Editing a nanobody against a bacterial thioredoxin family protein

The target is a thioredoxin family protein from Bacillota, or possibly one domain of such a protein, and the binder is a 126-residue nanobody.

Target sequence: MSIKILGSGCKNCVTLTENTEKALEELEMEAEIVKVTDFQDIMAYGVMSTPALVINEKVVSYGKVLKPKKIKVLLEKQDRGEGYE

Starting nanobody: QVQLVESGGGLVQAGGSLRLSCAASGRDADLLVSGWFRQAPGKEREIVGAIDVDDEEIYYADSVRGRVTISRDYAQNTVYLQMNSLKPEDTAVYYCAAGTVLRGGDIYEREQYDYWGQGTQVTVSS

The predicted pose of the binder on its target:
């Protein structure tokens, strides 16, 4: 399981990271959260705004701060149905 | 790629009901938002209703509120639009739409949707 947070380290990026950590804890999942702060690397994902959440190299959200419940749902979908896209 | 196929359209008398279905196909279609739009002749495409990945957020346009219900069957990757008390002004081509990314803004916005069906005609006679 690969998890990345795209953003420059703003308040919303920190909050999304914390919510993602809480979602992992509640699911009893172990995964390293990688922060991507370089502008060129962020743009390569094609997001229109930050913060963004990337799970297994698929952008699942951008431009909003997801709450832990929603992140848990997204993590569960990826864990169950390992998608190829 | 995700393909969306609508079914359930047709001709119905005013006051009647129809249930539209939208089947998603494609390898590992991972839909995070689903919506129904409609377009009447000479008008712009408009939102009817939308639902997000865990049914936590649901939107209905004011013109149909109280008369439609959007729901989802996750096992079949199918989204339904139950329409009741149909009126002649509901006559339109109804389009299923889906997105695989949750974006800032609201789920009723067209920008949330990456995939669109071909549409199914609904005609309500008086």
């Amino acid at each position: 399981m690969s998890i990345k947070i795209l953003g420059s380290g703003c308040k919303n990026c920190v909050t999304l990271t914390e919510n993602t950590e809480k979602a992992l804890e509640e699911l009893e999942m172990e995964a390293e959260i990688v922060k991507v702060t370089d502008f060129q690397d962020i743009m390569a994902y094609g997001v229109m705004s930050t913060p963004a959440l990337v799970i297994n190299e698929k952008v699942v959200s951008y431009g909003k701060v997801l709450k832990p419940k929603k992140i848990k749902v997204l993590l569960e979908k990826q864990d169950r149905g390992e998608g190829y896209e | 790629q995700v393909q969306l196929v609508e079914s359930g359209g047709g001709l119905v008398q005013a006051g009647g009901s129809l249930r539209l279905s939208c089947a998603a196909s494609g390898r590992d279609a991972d839909l995070l938002v689903s919506g129904w739009f409609r377009q009447a002749p000479g008008k712009e495409r408009e939102i009817v209703g939308a639902i997000d990945v865990d049914d936590e957020e649901i939107y209905y346009a004011d013109s149909v509120r109280g008369r439609v219900t959007i729901s989802r069957d996750y096992a079949q990757n199918t989204v339904y639009l139950q329409m009741n008390s149909l009126k002649p002004e509901d006559t339109a081509v109804y389009y299923c739409a889906a997105g695989t990314v949750l974006r800032g803004g609201d789920i009723y916005e067209r920008e949330q949707y990456d995939y669109w069906g071909q549409g199914t005609q609904v005609t309500v006679s008086s």

The site spans the target's strand residues Lys58, Val59, Val60, Ser61 and Tyr62, helical residues Lys70, Val73, Leu74, Lys77 and Gln78, and neighboring loops. Numbering runs sequentially along each chain, not by an antibody scheme. All structures and outcomes here come from computer prediction, not from experiment.

Each mutant is made from the incumbent, the best design so far, and compared with it. Edits are always in the nanobody, mostly in its binding loops, CDR1, CDR2 and CDR3.

1. Asp28Tyr/Leu102Gln is expected to reduce affinity sharply. In CDR3, Leu102 makes backbone hydrogen bonds to the target's Val60, Ser61 and Tyr62 while resting against Lys70 and Leu74. Glutamine keeps those bonds but turns toward the target's Lys64 and Leu66, giving up the helix. Lost hydrophobic packing is a plausible cause, although Tyr28 in CDR1 also loses a faint contact.

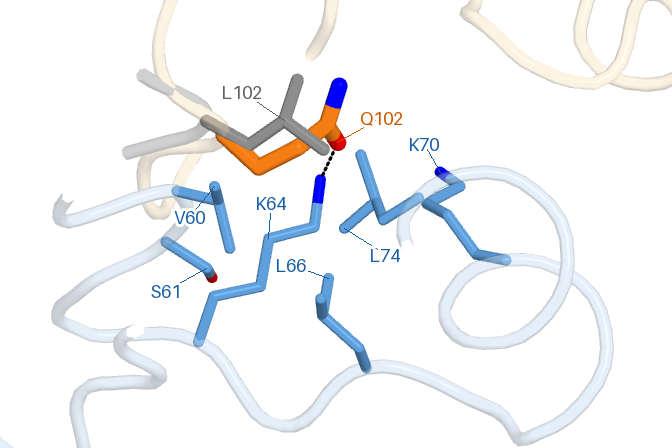
Leu102Gln near target Val60, Ser61, Lys64, Leu66, Lys70 and Leu74, with the old side chain gray, the new one orange and the target's residues blue. Dashes in these pictures mark polar contacts in a single prediction; the text follows the consensus of the predictions, so the two can differ.

2. With Asp28Glu/Asp52Glu, computed binding hardly moves. In CDR2, Asp52 forms a salt bridge with the target's Lys70, and the longer glutamate reaches Lys64 as well. The binder's Glu56 also gains a bridge to target Lys69, while Glu28 merely grazes Lys58. The added charge pairs bring no net benefit, so the starting design remains the incumbent.

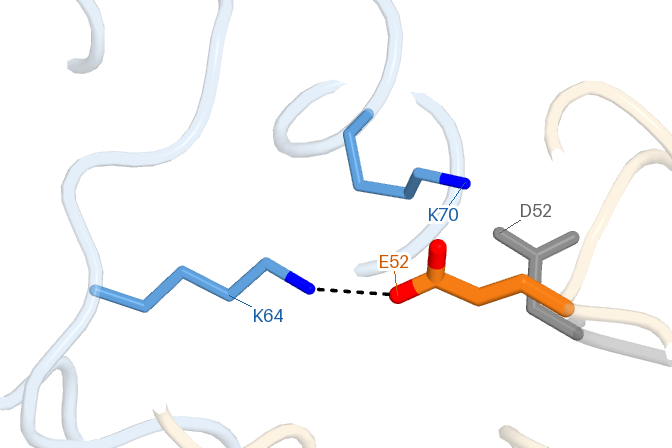
Asp52Glu with target Lys64 and Lys70.

3. Leu32Val/Leu102Val is a poorer predicted binder. Leu32, in CDR1, lies against the target's Val60, Leu74 and Lys77, whereas valine only brushes the last two. Val102 keeps the backbone bonds and target Leu74 but loses Lys70. Both side chains stay hydrophobic, which suggests that reach matters at one or both positions.

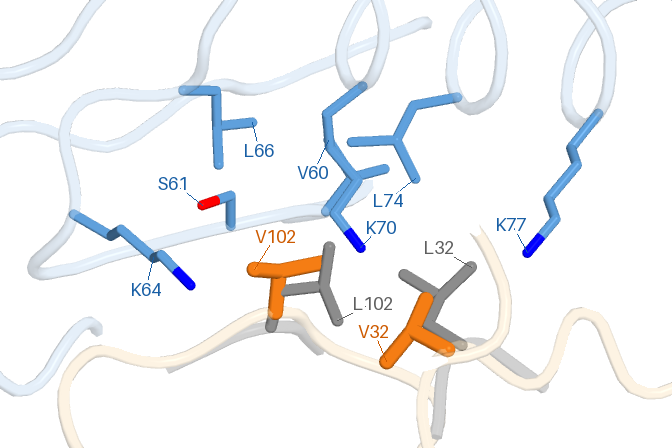
Leu102Val and Leu32Val among target Val60, Ser61, Lys70, Leu74 and Lys77.

4. Asp30Ile/Leu31Met/Asp54Glu scores below the incumbent. In CDR1, Ile30 trades a salt bridge with target Lys77 and a hydrogen bond to Gln78 for nonpolar contact with Lys77, which the binder's Met31 and Leu32 no longer touch. In CDR2, Glu54 stays against target Val73 but loses the aspartate's bridge to Lys70. That lost bridge is a reasonable suspect, though the edits cannot be separated.

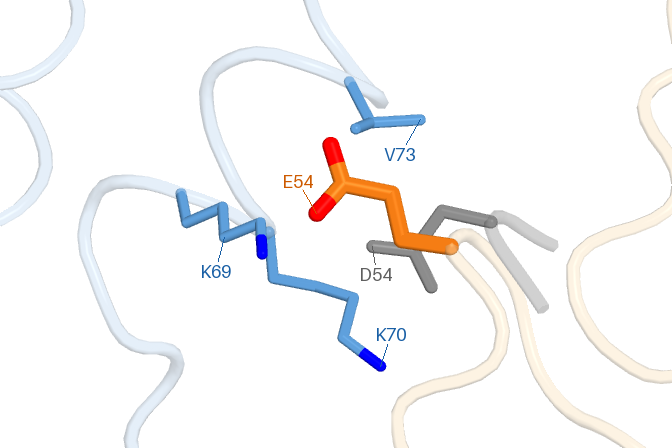
Asp54Glu beside target Lys69, Lys70 and Val73.

5. Computed binding goes down with Asp30Gly/Glu56Asn. Having no side chain, Gly30 gives up the polar bonds to the target's Lys77 and Gln78 and offers almost nothing in return. Neutral Asn56 cannot keep the CDR2 glutamate's salt bridge to target Lys70. Either loss could account for the decline.

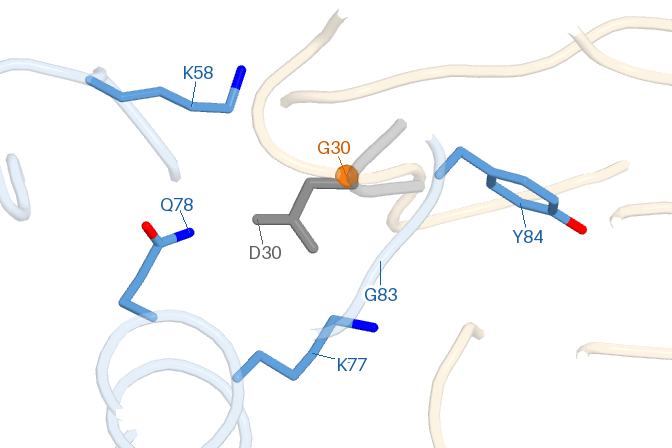
Asp30Gly near target Lys58, Lys77, Gln78 and Tyr84.

6. Arg103Tyr/Arg110Glu is computed to be strongly unfavorable. The nanobody can no longer be placed reliably on the target, so there are no new contacts to read. Of these CDR3 residues, Arg103 lies along the target's Tyr62 and hydrogen-bonds to it, while Arg110 has no lasting contact. Position 103 is the more direct suspect, but reversing the charge at 110 could disturb the loop.

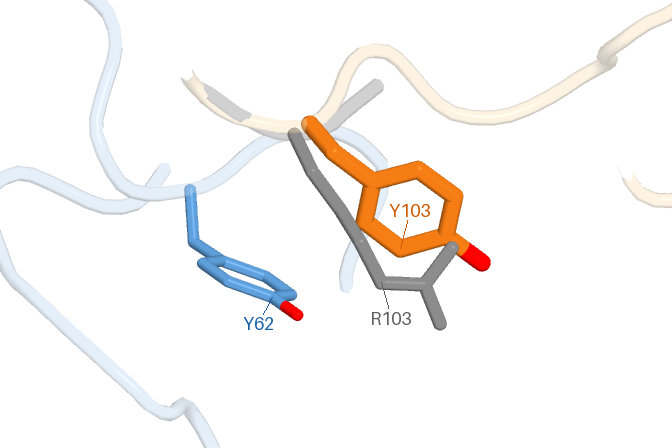
Arg103Tyr next to target Tyr62.

7. Asp30Ile/Leu32Phe/Arg103Leu is a much poorer predicted binder, and its docking is again uncertain. A rigid phenylalanine ring may not fit where Leu32 meets the target's Val60, Leu74 and Lys77. Leucine at 103 also lacks arginine's length and charge for engaging target Tyr62. With position 30 changing too, both explanations remain conjecture.

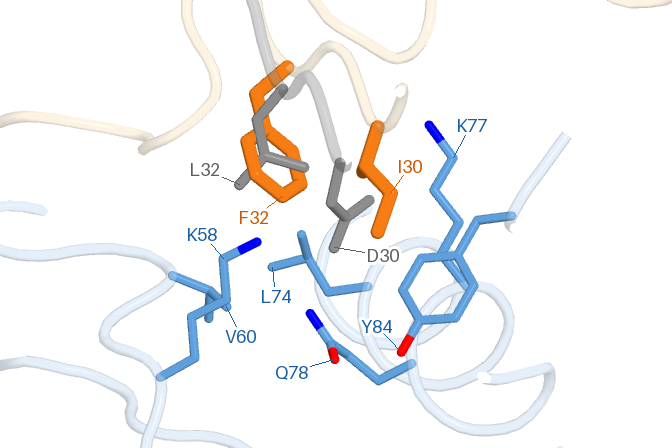
Leu32Phe and Asp30Ile with target Val60, Leu74, Lys77 and Gln78.

8. Asp30Ile/Val33Leu/Asp106Pro is expected to enhance affinity, and all three edits pass into the new incumbent. Ile30 replaces polar bonds with packing against the target's Lys77 and Gln78, whose side chains have nonpolar stems, while the binder's Leu32 loses touch with Lys77. Positions 33 in CDR1 and 106 in CDR3 make no steady contact before or after, but might help shape their loops. Since Ile30 also appears in mutants 4 and 7, it is no guarantee of improvement.

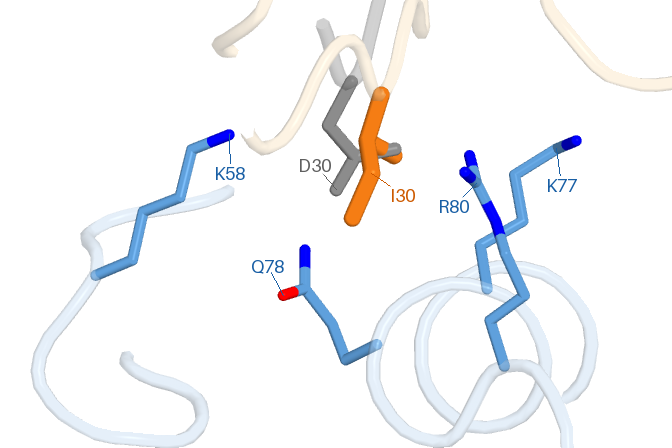
Asp30Ile near target Lys58, Lys77, Gln78 and Arg80.

9. Arg103Lys leaves predicted affinity about level. Lysine still lies against the target's Tyr62 but loses the hydrogen bond, and the binder's Val53 and Val101 pick up contacts with target Lys70 and Val59, respectively. The hydrogen bond therefore seems dispensable when a long, positive side chain remains beside the ring. The edit is not kept.

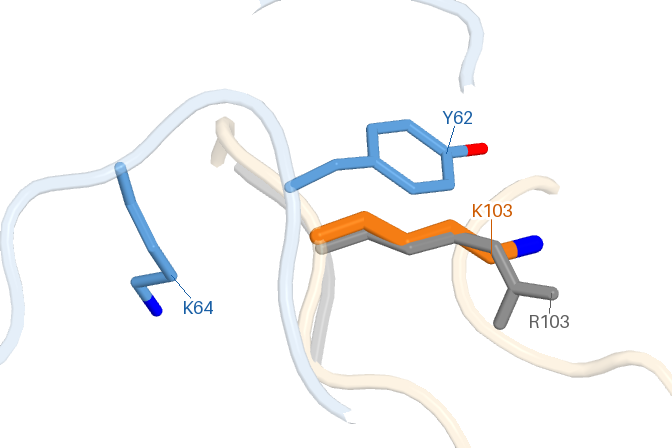
Arg103Lys with target Tyr62 and Lys64.

10. Computed binding goes up with Asp55Gly/Arg103Lys, which becomes the incumbent. Lys103 meets the target's Tyr62 as in mutant 9, where it alone made little difference, so the gain points to Gly55. Neither aspartate nor glycine at this CDR2 position holds a contact with the target. Glycine may ease a turn in the loop or relieve crowding among its negative charges.

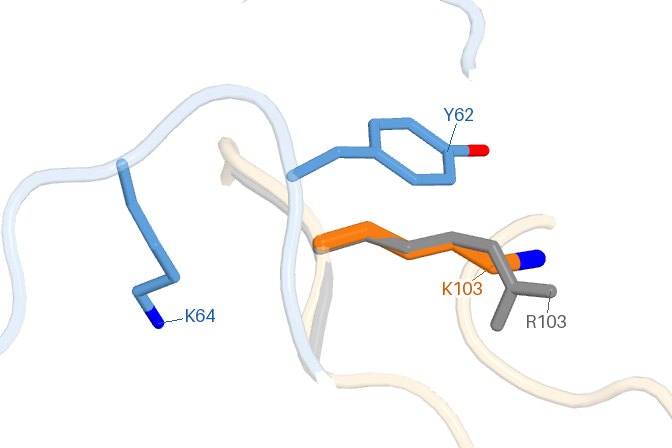
Arg103Lys alongside target Tyr62 and Lys64.

11. Glu56Trp/Lys103Trp scores far below the incumbent. No trustworthy arrangement of the complex emerges. The edits remove the charge that pairs with target Lys70 and the flexible chain that lies against target Tyr62, putting a bulky ring system in each place. Lost charge or poor fit at either position could be responsible.

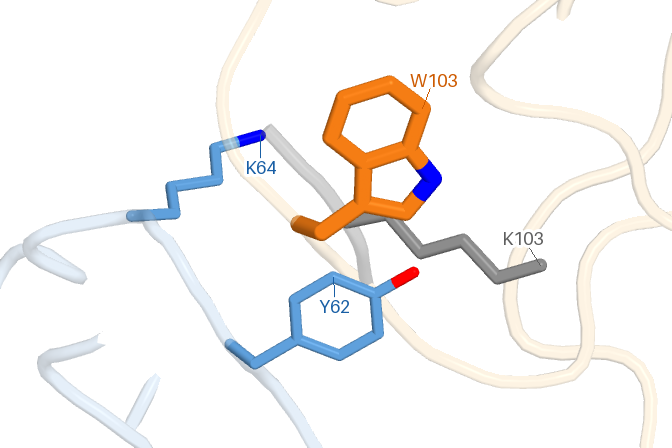
Lys103Trp near target Tyr62 and Lys64.

12. For Glu56Trp/Val101Ala/Lys103Leu, computed binding falls steeply and the nanobody's placement is unresolved. In the incumbent, Val101 of CDR3 runs along the target strand from Val59 to Tyr62, and alanine would cover less of it. However, this mutant shares Trp56 with mutant 11 and Leu103 with mutant 7, so it says little about alanine itself.

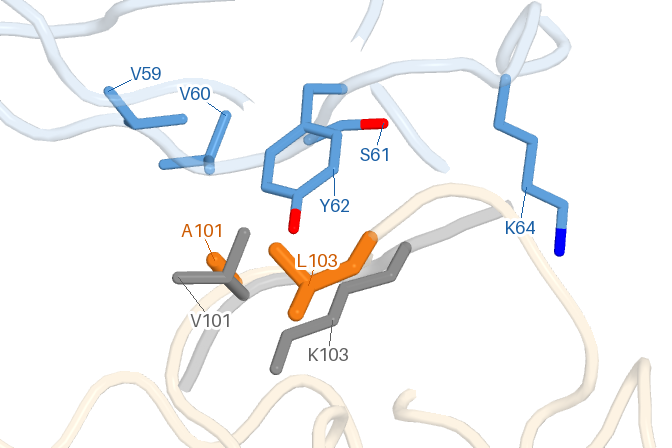
Val101Ala and Lys103Leu along target Val59, Val60, Ser61 and Tyr62.

13. Leu102Lys is expected to reduce affinity greatly. This edit alone is enough to leave the model without a dependable binding mode. It would put a positive charge where leucine nestles against the target's Leu74 and the already positive Lys70. Together with the glutamine and valine mutants, it suggests that this spot needs a nonpolar side chain of sufficient length.

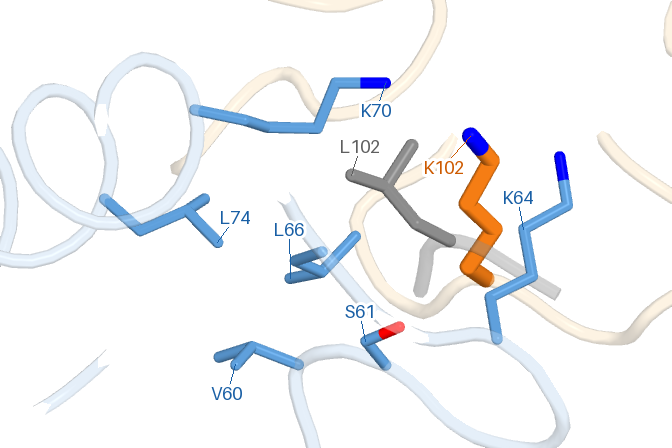
Leu102Lys among target Val60, Ser61, Lys64, Leu66, Lys70 and Leu74.

14. Asp52Glu is computed to be highly unfavorable. As in mutant 2, glutamate bridges the target's Lys64 as well as Lys70, but here the binder's Asp54 stops packing against Lys70. That small change hardly explains so large a drop. Mutant 2, with a second edit and an earlier background, was neutral, so the cost of the longer side chain seems to depend on context.

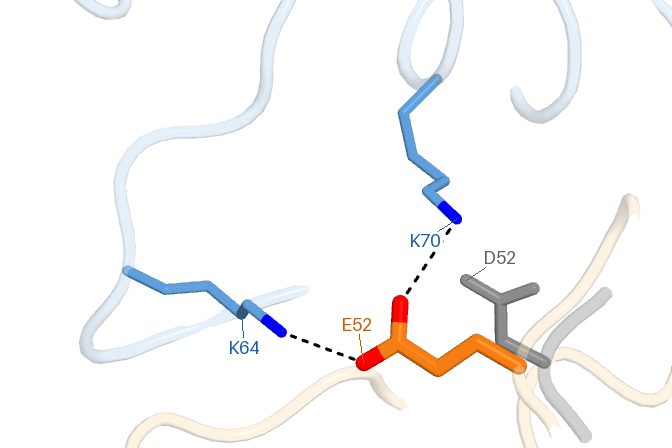
Asp52Glu shown with target Lys64 and Lys70.

15. Ile30Asp/Lys103Arg scores about even with the incumbent, which stays. These reversions restore Asp30's bonds to target Lys77 and Gln78, Arg103's hydrogen bond to target Tyr62, and Leu32's contact with target Lys77. Because arginine and lysine performed alike in mutant 9, aspartate and isoleucine appear roughly interchangeable at 30. The gain in mutant 8 may thus owe more to Leu33 or Pro106.

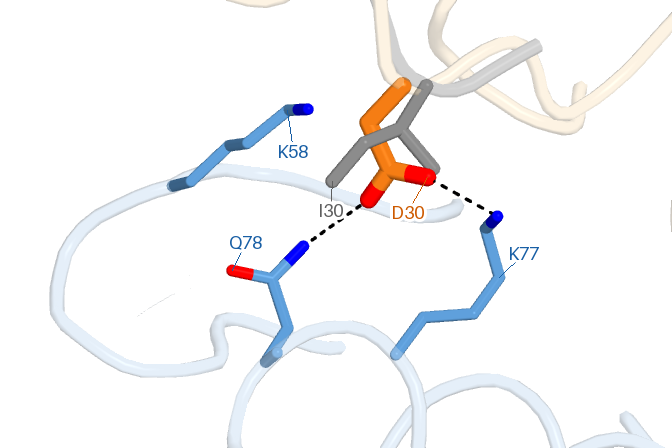
Ile30Asp beside target Lys58, Lys77 and Gln78.

16. Gly99Ser is a better predicted binder and takes over as incumbent. This CDR3 position has no persistent target contact as either residue, but the binder's Asp28 gains a salt bridge with the target's Lys58. Serine restricts the backbone more than glycine does, so it may steady CDR3 and shift neighboring CDR1, though that is an inference.

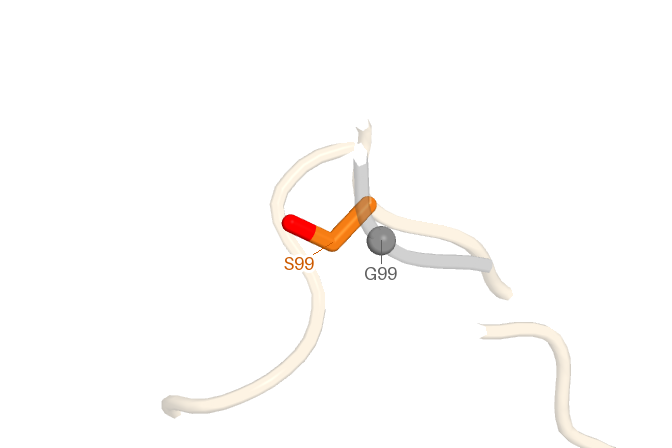
Gly99Ser, with no target residue close enough to be drawn.

The best design overall is mutant 16, which carries Asp30Ile/Val33Leu/Asp55Gly/Gly99Ser/Arg103Lys/Asp106Pro. Its interface is modelled with confidence, and its predicted binding is far better than that of the starting nanobody.

Final sequence: QVQLVESGGGLVQAGGSLRLSCAASGRDAILLLSGWFRQAPGKEREIVGAIDVDGEEIYYADSVRGRVTISRDYAQNTVYLQMNSLKPEDTAVYYCAASTVLKGGPIYEREQYDYWGQGTQVTVSS

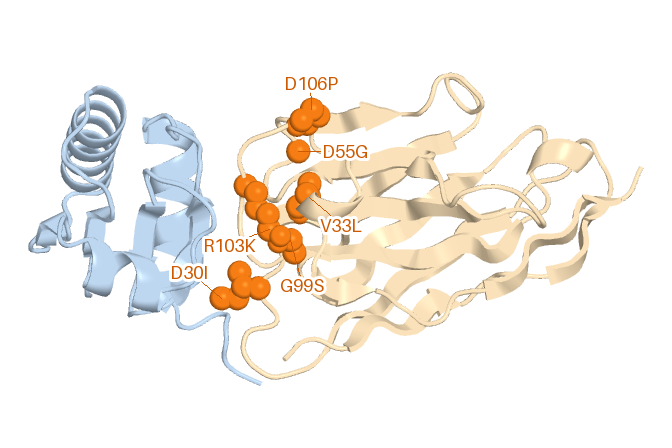
The whole final complex, with the target pale blue, the binder pale orange and side chains that differ from the start as orange spheres.

The predictions favor a binder whose CDR3 follows the target's Val59 to Tyr62 strand, with Val101 against it and backbone hydrogen bonds from Leu102 and Gly104. Leucine at 102 has the clearest support, reaching across to target Lys70 and Leu74. Leu32 and Val53 extend the nonpolar cover over target Val60, Leu74 and Val73. Position 103 accepts lysine or arginine beside target Tyr62, and position 30 accepts isoleucine or aspartate near target Lys77. Around target Lys70, the favored arrangement is the acidic cluster of Asp52, Asp54 and Glu56.

The predictions argue against lysine at 102 and, in the later background, glutamate at 52. Less certainly, since these edits came in combinations, they discourage glutamine or valine at 102, resizing Leu32, lengthening Asp54, neutralizing Glu56, and putting an aromatic residue or leucine at 103. Extra salt bridges do not reliably help. The clearest computed gains come from Gly55 and Ser99, which make no steady target contact, so the residues that shape the loops deserve attention alongside those that touch the target.